# Editing a minibinder against a DUF1579 protein

The target is a DUF1579 domain-containing protein from Lysobacter pythonis.

Target sequence: MPALSSGSVSKESPMSLSPKAGPGHQRLRRFIGAWSGPERANAGDAPASTGHVRFQPDVEGLVLLQEYRQEVEGRIVFRGHGVMTIAPDSGDVLWWWFDSHDMPPLTPAHGRWEGETLIFEHETPQLALRHRYAFDGADRYRFSVEVRRPGETGFEPFLDADYRHERLGLHA

Starting binder: MKIKLKFLEDLESEDPDITYEKYEVRDEDDNILEGLSATIVKINGKEYLVLSNGHGSAVKKIER

Every structure and every effect on binding here is a computational prediction, not a measurement.

1. Computationally, the binder carrying L36E, A38V and K61H bound less well than the starting design, which remained the incumbent, or best so far. The binder's Leu36 had packed against the target's Leu127; glutamate kept that contact and added a salt bridge to Arg149. The other edited positions hardly engaged the target. Elsewhere, binder Ser37 lost its backbone hydrogen bond to target His101, and binder Val50 left target Phe78, which may have outweighed the new charge pair.

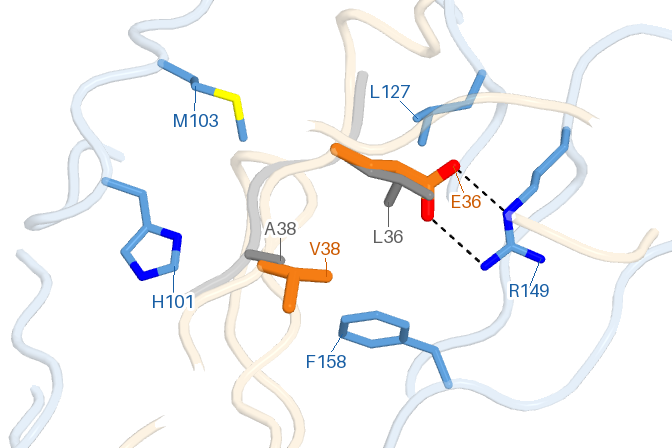
L36E and A38V near target His101, Leu127 and Arg149, with old side chains in gray, new ones in orange and target residues in blue. The close-ups each come from a single predicted structure, whose polar contacts are dashed; the text counts only contacts that most of the models share.

2. Combining S37H, N53I and V59H was predicted to reduce affinity sharply. The binder's Ser37 had hydrogen-bonded to the target's His101, its Asn53 had lain against Leu129 and Phe158, and its Val59 against Ala48, Ser49, Gln70 and Val72. The bulkier replacements may have crowded these sites, but the variant could not be placed reliably on the target.

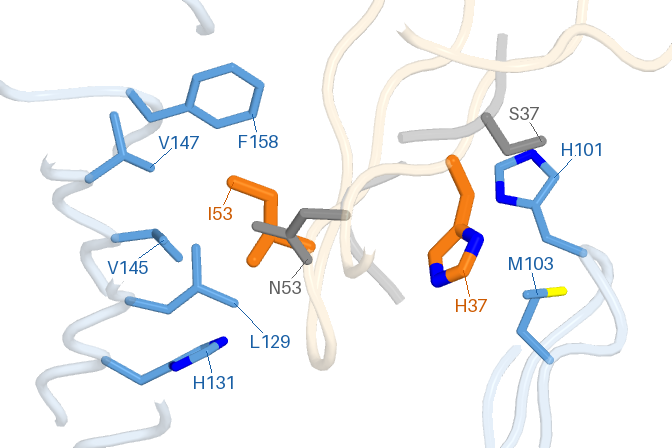
N53I and S37H beside target His101, Met103, Leu129 and Phe158.

3. The D15G, I43M and L51V form was predicted to grip less tightly. Glycine removed the binder's salt bridge from Asp15 to target Arg75. Met43 kept isoleucine's packing on the target's Val72 and Arg75 but lost Glu73, while binder position 51 still met target Phe158. Thinner contact around Arg75 is a plausible cause.

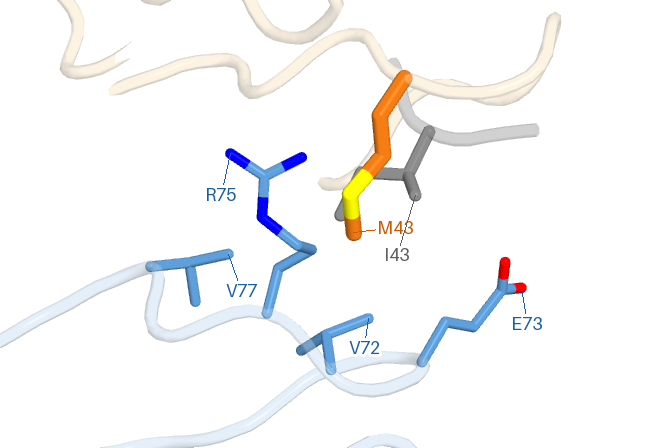
I43M beside target Val72, Glu73, Arg75 and Val77.

4. With K46H and V50H, modelled binding fell below the incumbent's. The binder's Lys46 had formed a salt bridge with target Glu73, which the shorter, mostly neutral histidine only grazed. His50 kept valine's contact with target Phe78 and added a hydrogen bond to Gln70, apparently too little compensation.

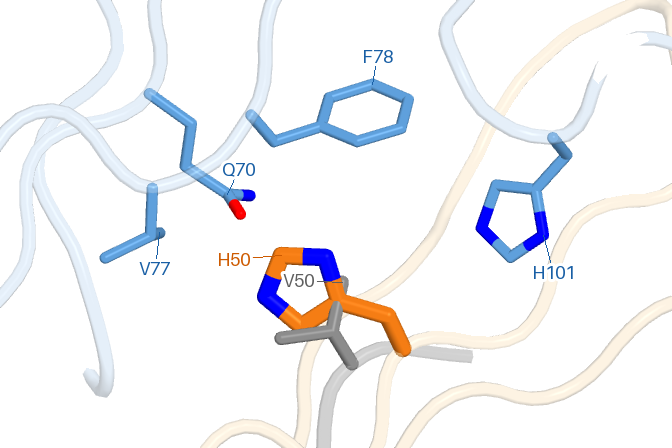
V50H among target Gln70, Val77, Phe78 and His101.

5. L51F, H55V and S57I together caused a large drop in predicted affinity. The binder's His55 had packed on the target's Trp95, Trp97 and His131; valine lost Trp97 and the backbone hydrogen bond to His131. Binder Ile57 touched target Tyr68 and Phe78 but gave up serine's hydrogen bonds to Gln70. Phe51 stayed on target Phe158. Nonpolar packing seemed a poor substitute for those polar anchors.

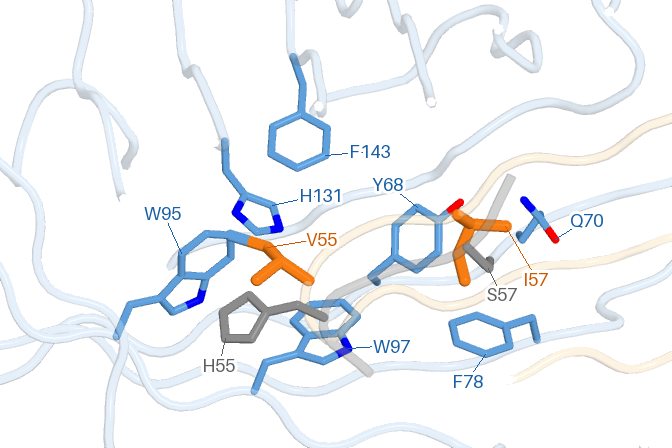
H55V and S57I near target Gln70, Phe78, Trp95, Trp97 and His131.

6. The D17E and K61R form gripped more tightly in the prediction and became the incumbent. The binder's Asp17 had scarcely reached target Arg75, whereas glutamate, one carbon longer, packed against it and formed a salt bridge. Arg61, like the lysine before it, only brushed target Ala48. The added reach at 17 is the likelier explanation, though the edits were not tested separately.

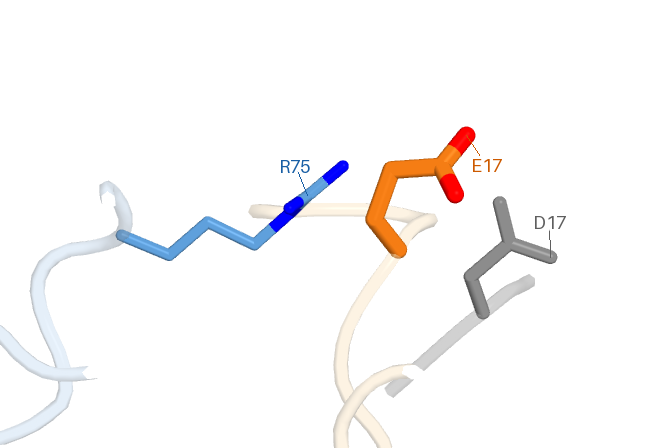
D17E next to target Arg75.

7. Computationally, the variant carrying Y48M and A58K bound far worse than the incumbent. The binder's Tyr48 had packed on target Val72 and Glu73 and hydrogen-bonded to the latter; methionine, with no hydroxyl, kept only Val72. Binder Lys58 retained alanine's contacts with target Phe158 and Leu159 but lost Ala41, perhaps because a long, charged chain fitted this nonpolar spot badly.

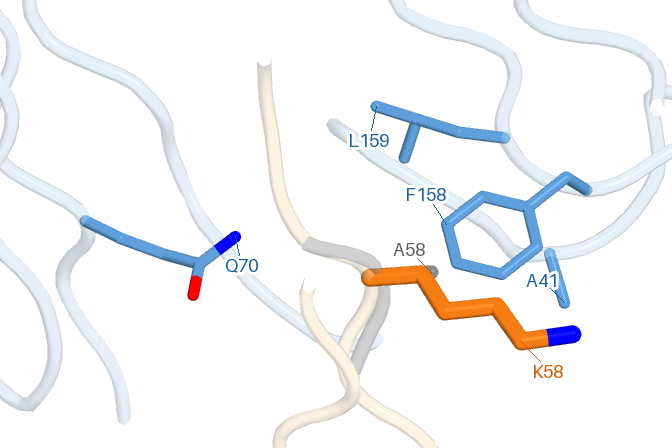
A58K near target Ala41, Phe158 and Leu159.

8. Pairing Y20F with A38H was a strongly affinity-reducing change in the model. In the incumbent, binder Tyr20 packed on target Val77 and hydrogen-bonded to the backbone of Ile76, while binder Ala38 sat at the fringe of target His101. The variant yielded no trustworthy complex, so the missing hydroxyl and the added bulk both remained suspects.

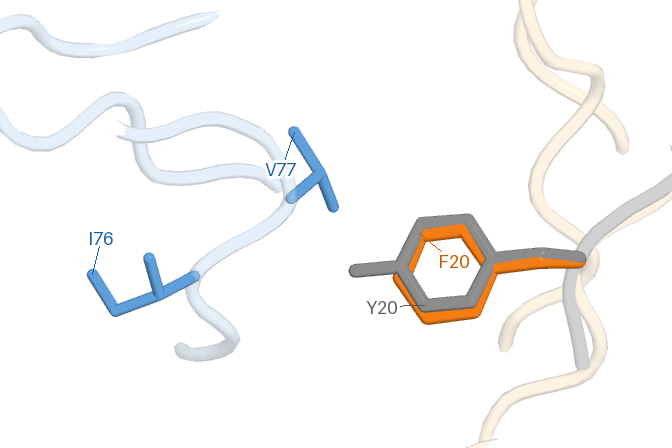
Y20F beside target Ile76 and Val77.

9. The E17D, V50R and H55R form had a weaker predicted grip. Binder Asp17 held the salt bridge to target Arg75 this time. Arg50 kept valine's packing on target Phe78 and hydrogen-bonded to the Val77 backbone, but lost His101. Arg55 added hydrogen bonds to the target backbone at Trp95 and Thr107. Against these gains, binder Tyr20, Ser37 and Thr39 all lost contacts, leaving no clear culprit.

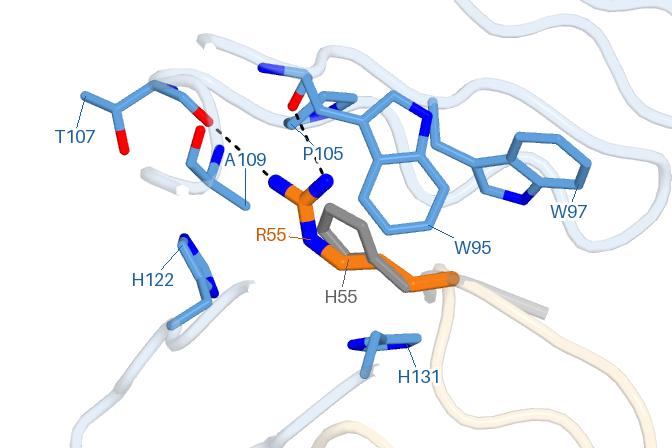
H55R among target Trp95, Trp97, Thr107, Ala109 and His131.

10. With T39L and Y48M, computed binding was much poorer. Binder Leu39 still packed on target His101 but could not make threonine's hydrogen bond to it, and Met48 again lost target Glu73. The binder also shifted on the target, suggesting that these hydroxyls helped position it.

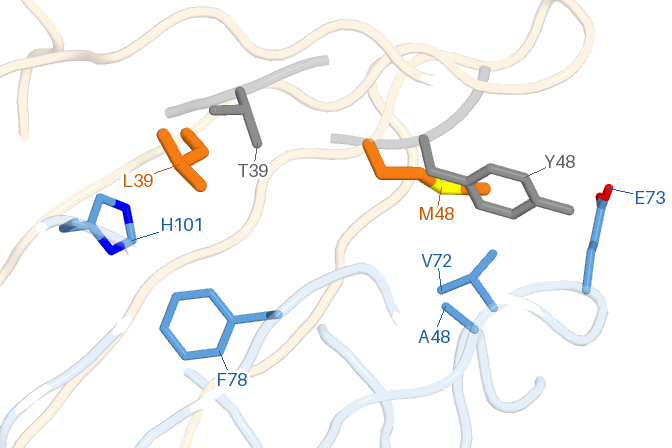
Y48M and T39L near target Val72, Glu73 and His101.

11. Y20F, A38V and V59A together cut predicted affinity steeply. Binder Phe20 stayed on target Val77 without the hydrogen bond to Ile76, and Val38 remained peripheral. Ala59 kept target Ala48 but lost valine's packing on Ser49, Gln70 and Val72. Both Y20F variants had fared badly, but both also enlarged position 38, so the cause stayed ambiguous.

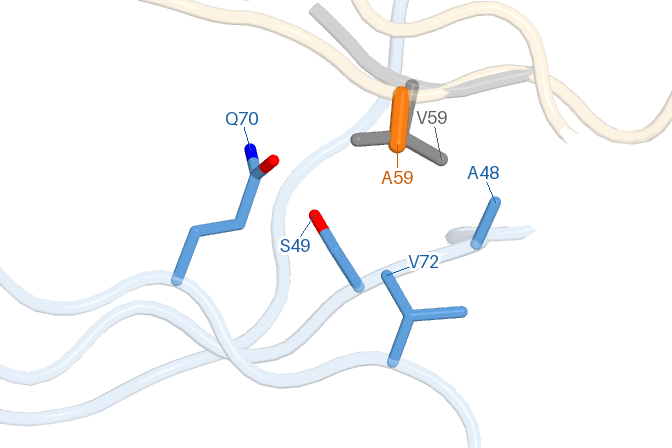
V59A beside target Ala48, Ser49, Gln70 and Val72.

12. The D15E and G54K form was predicted to hold the target far less tightly. Binder Glu15 preserved the salt bridge to target Arg75. Lys54, like glycine, only skimmed target Trp97 and Met103, but neighboring binder His55 lost its packing on target Leu129 and its backbone hydrogen bond to His131. Glycine allows backbone angles that lysine resists, so the loop may have been distorted.

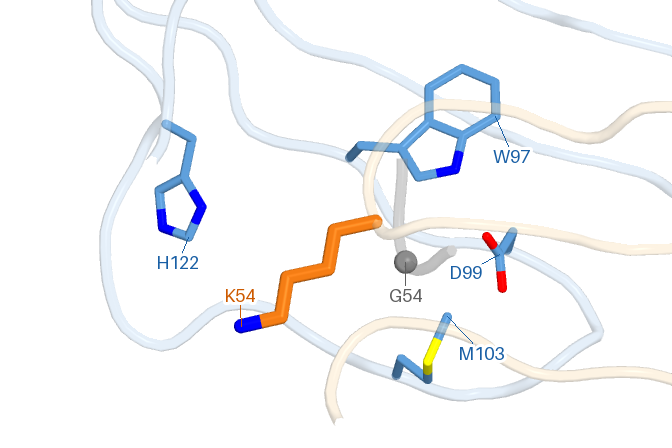
G54K near target Trp97, Asp99, Met103 and His122.

13. Computationally, the binder carrying Y48K, L51I and R61T bound much less well than the incumbent. Lys48 packed on target Val72 but lost Glu73, despite its complementary charge. Ile51 stayed on target Phe158, and Thr61 made no lasting contact. New salt bridges from binder Asp27 and Glu28 to target Arg149 did not rescue the variant. Every replacement of Tyr48 had now accompanied a large setback.

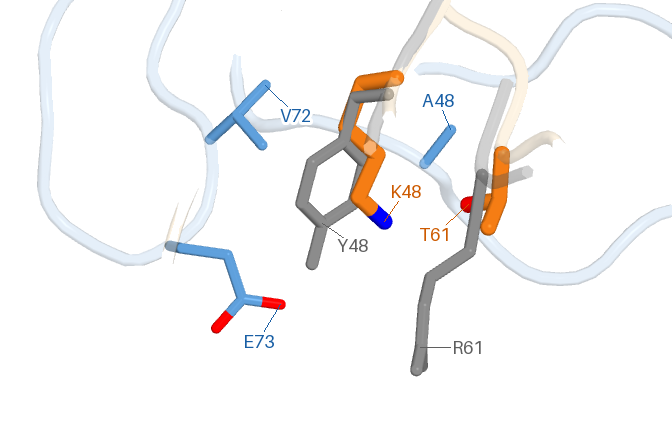
Y48K and R61T near target Ala48, Val72 and Glu73.

14. L33I, V50R and N53A together enhanced predicted affinity, and this variant became the incumbent. Binder position 33 moved from target Arg149 to the nonpolar Leu127. Arg50 kept packing on target Phe78 and, unlike in variant 9, hydrogen-bonded to Gln70 and His101. Binder Ala53 gave up target Leu129, kept Phe158 and gained a backbone hydrogen bond to His131, perhaps because a smaller side chain let the strand approach. Binder Lys22 also gained a salt bridge to target Asp102, although Tyr20 lost its bond to target Ile76.

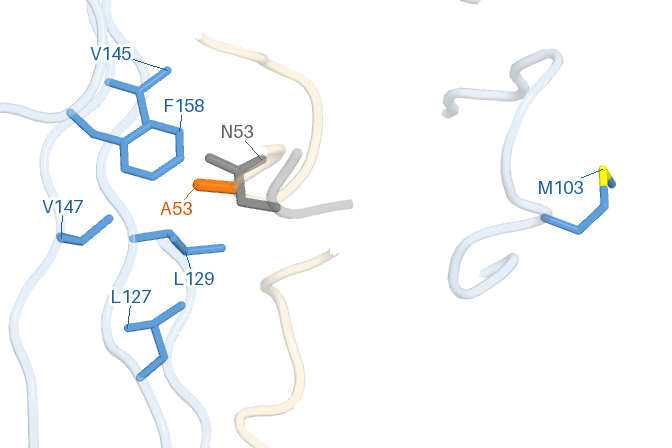
N53A near target Leu129, Val145, Val147 and Phe158.

15. The H55R and V59A form gripped more tightly in the model and took over as incumbent. Binder Arg55 kept histidine's contacts with the target's Trp95, Trp97 and His131, reached Pro105 and Ala109, and hydrogen-bonded to the backbone of Trp95 and Thr107. Arginine's flat, donor-rich tip suits a site combining aromatic rings with backbone carbonyls. Binder Ala59 lost target Val72 but gained a backbone hydrogen bond to Ser49. Both edits had appeared in losing variants, so the accompanying residues evidently mattered.

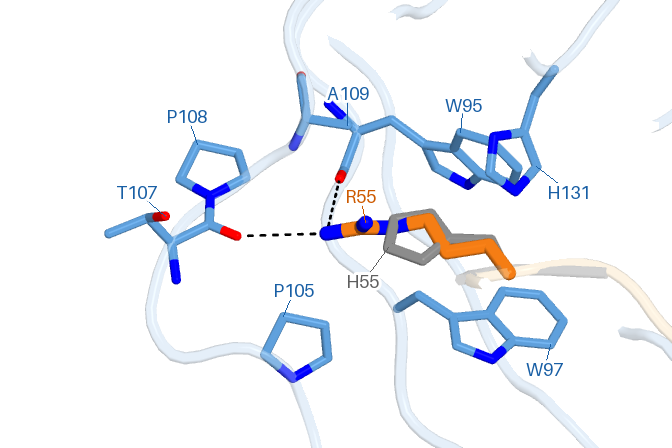
H55R among target Trp95, Trp97, Pro105, Thr107 and Ala109.

16. With S37N, K46Y and A58L, computed binding fell far below the incumbent's. Binder Asn37 lost serine's hydrogen bond to target Asp102, and Tyr46 lost the salt bridge to target Glu73. Leu58 kept the target's Arg40 and Ala41 and traded Glu39 for Ala48 and Leu159. The extra nonpolar contact apparently could not repay the polar losses.

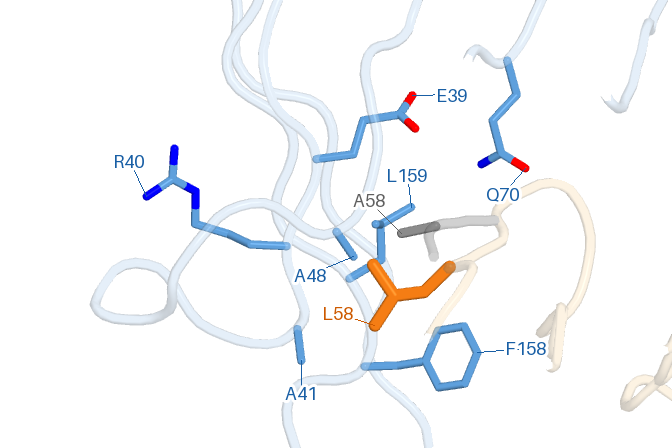
A58L near target Glu39, Arg40, Ala41, Ala48 and Leu159.

17. The I32V and A59G variant was predicted to reduce affinity. Binder position 32 barely met target Gln126 either way. Gly59 kept the backbone hydrogen bond to target Ser49 but lost the packing on Ala48, and binder Lys60 left target Ala41. Alanine's methyl probably supplied useful contact and steadied the strand.

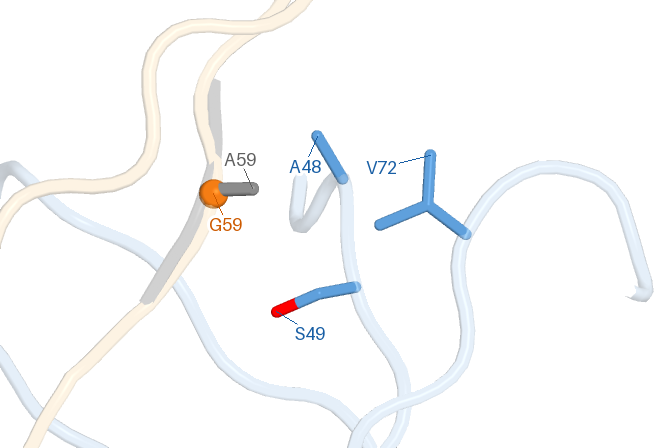
A59G beside target Ala48, Ser49 and Val72.

18. The R50Y and R55Y form had a much weaker predicted grip. Binder Tyr50 packed on target Gln70 and Val77, and Tyr55 on the target's Trp95, Trp97, Ala109, His122 and His131, but all the hydrogen bonds made at these two positions vanished. Aromatic bulk alone seemed insufficient.

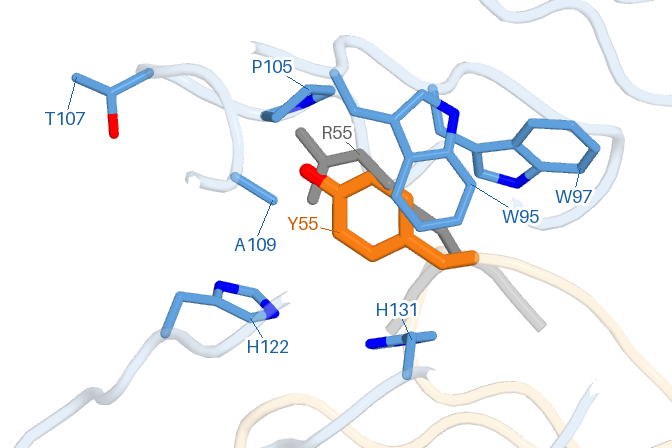
R55Y among target Trp95, Trp97, Ala109, His122 and His131.

Variant 15 was the best overall, carrying D17E, L33I, V50R, N53A, H55R, V59A and K61R. It was predicted to bind far better than the starting design, with a confidently modelled interface.

Final binder: MKIKLKFLEDLESEDPEITYEKYEVRDEDDNIIEGLSATIVKINGKEYLRLSAGRGSAAKRIER

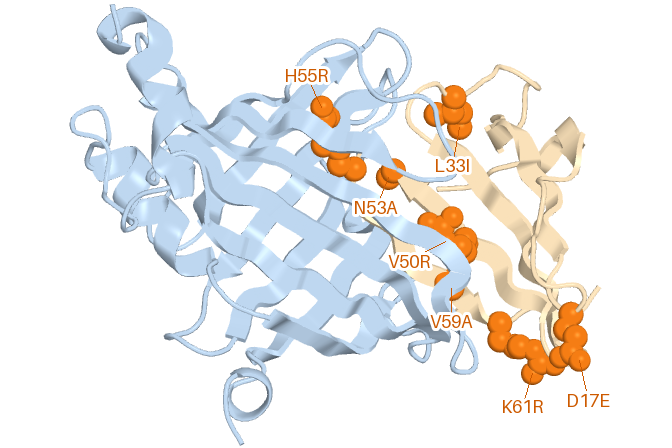
The final complex, with the target in pale blue, the binder in pale orange and side chains that differ from the start as orange spheres.

What does this target want? No edit was tested alone, but the predictions favor a binder that combines packing with hydrogen bonds. In the final setting, that means arginine at binder position 50, against the target's Gln70, Phe78 and His101, and at 55, against its Trp95, Trp97 and Thr107. Alanine suits binder positions 53, 58 and 59, with the backbones of 53 and 59 bonding to target His131 and Ser49. Nonpolar Ile33, Leu36 and Leu51 on the binder cover the target's Leu127 and Phe158.

The predictions also favor keeping the binder's Tyr48 and Lys46 for target Glu73, Asp15 for target Arg75, Ser57 for target Gln70, and Tyr20, Lys22, Ser37 and Thr39 around target His101 and Asp102. Glu17 arrived with a gain, but its salt bridge did not persist. The edits to avoid, by these predictions, are those that trade polar anchors for nonpolar bulk, enlarge binder Ala38, Gly54 or Ala58, or strip position 59 down to glycine.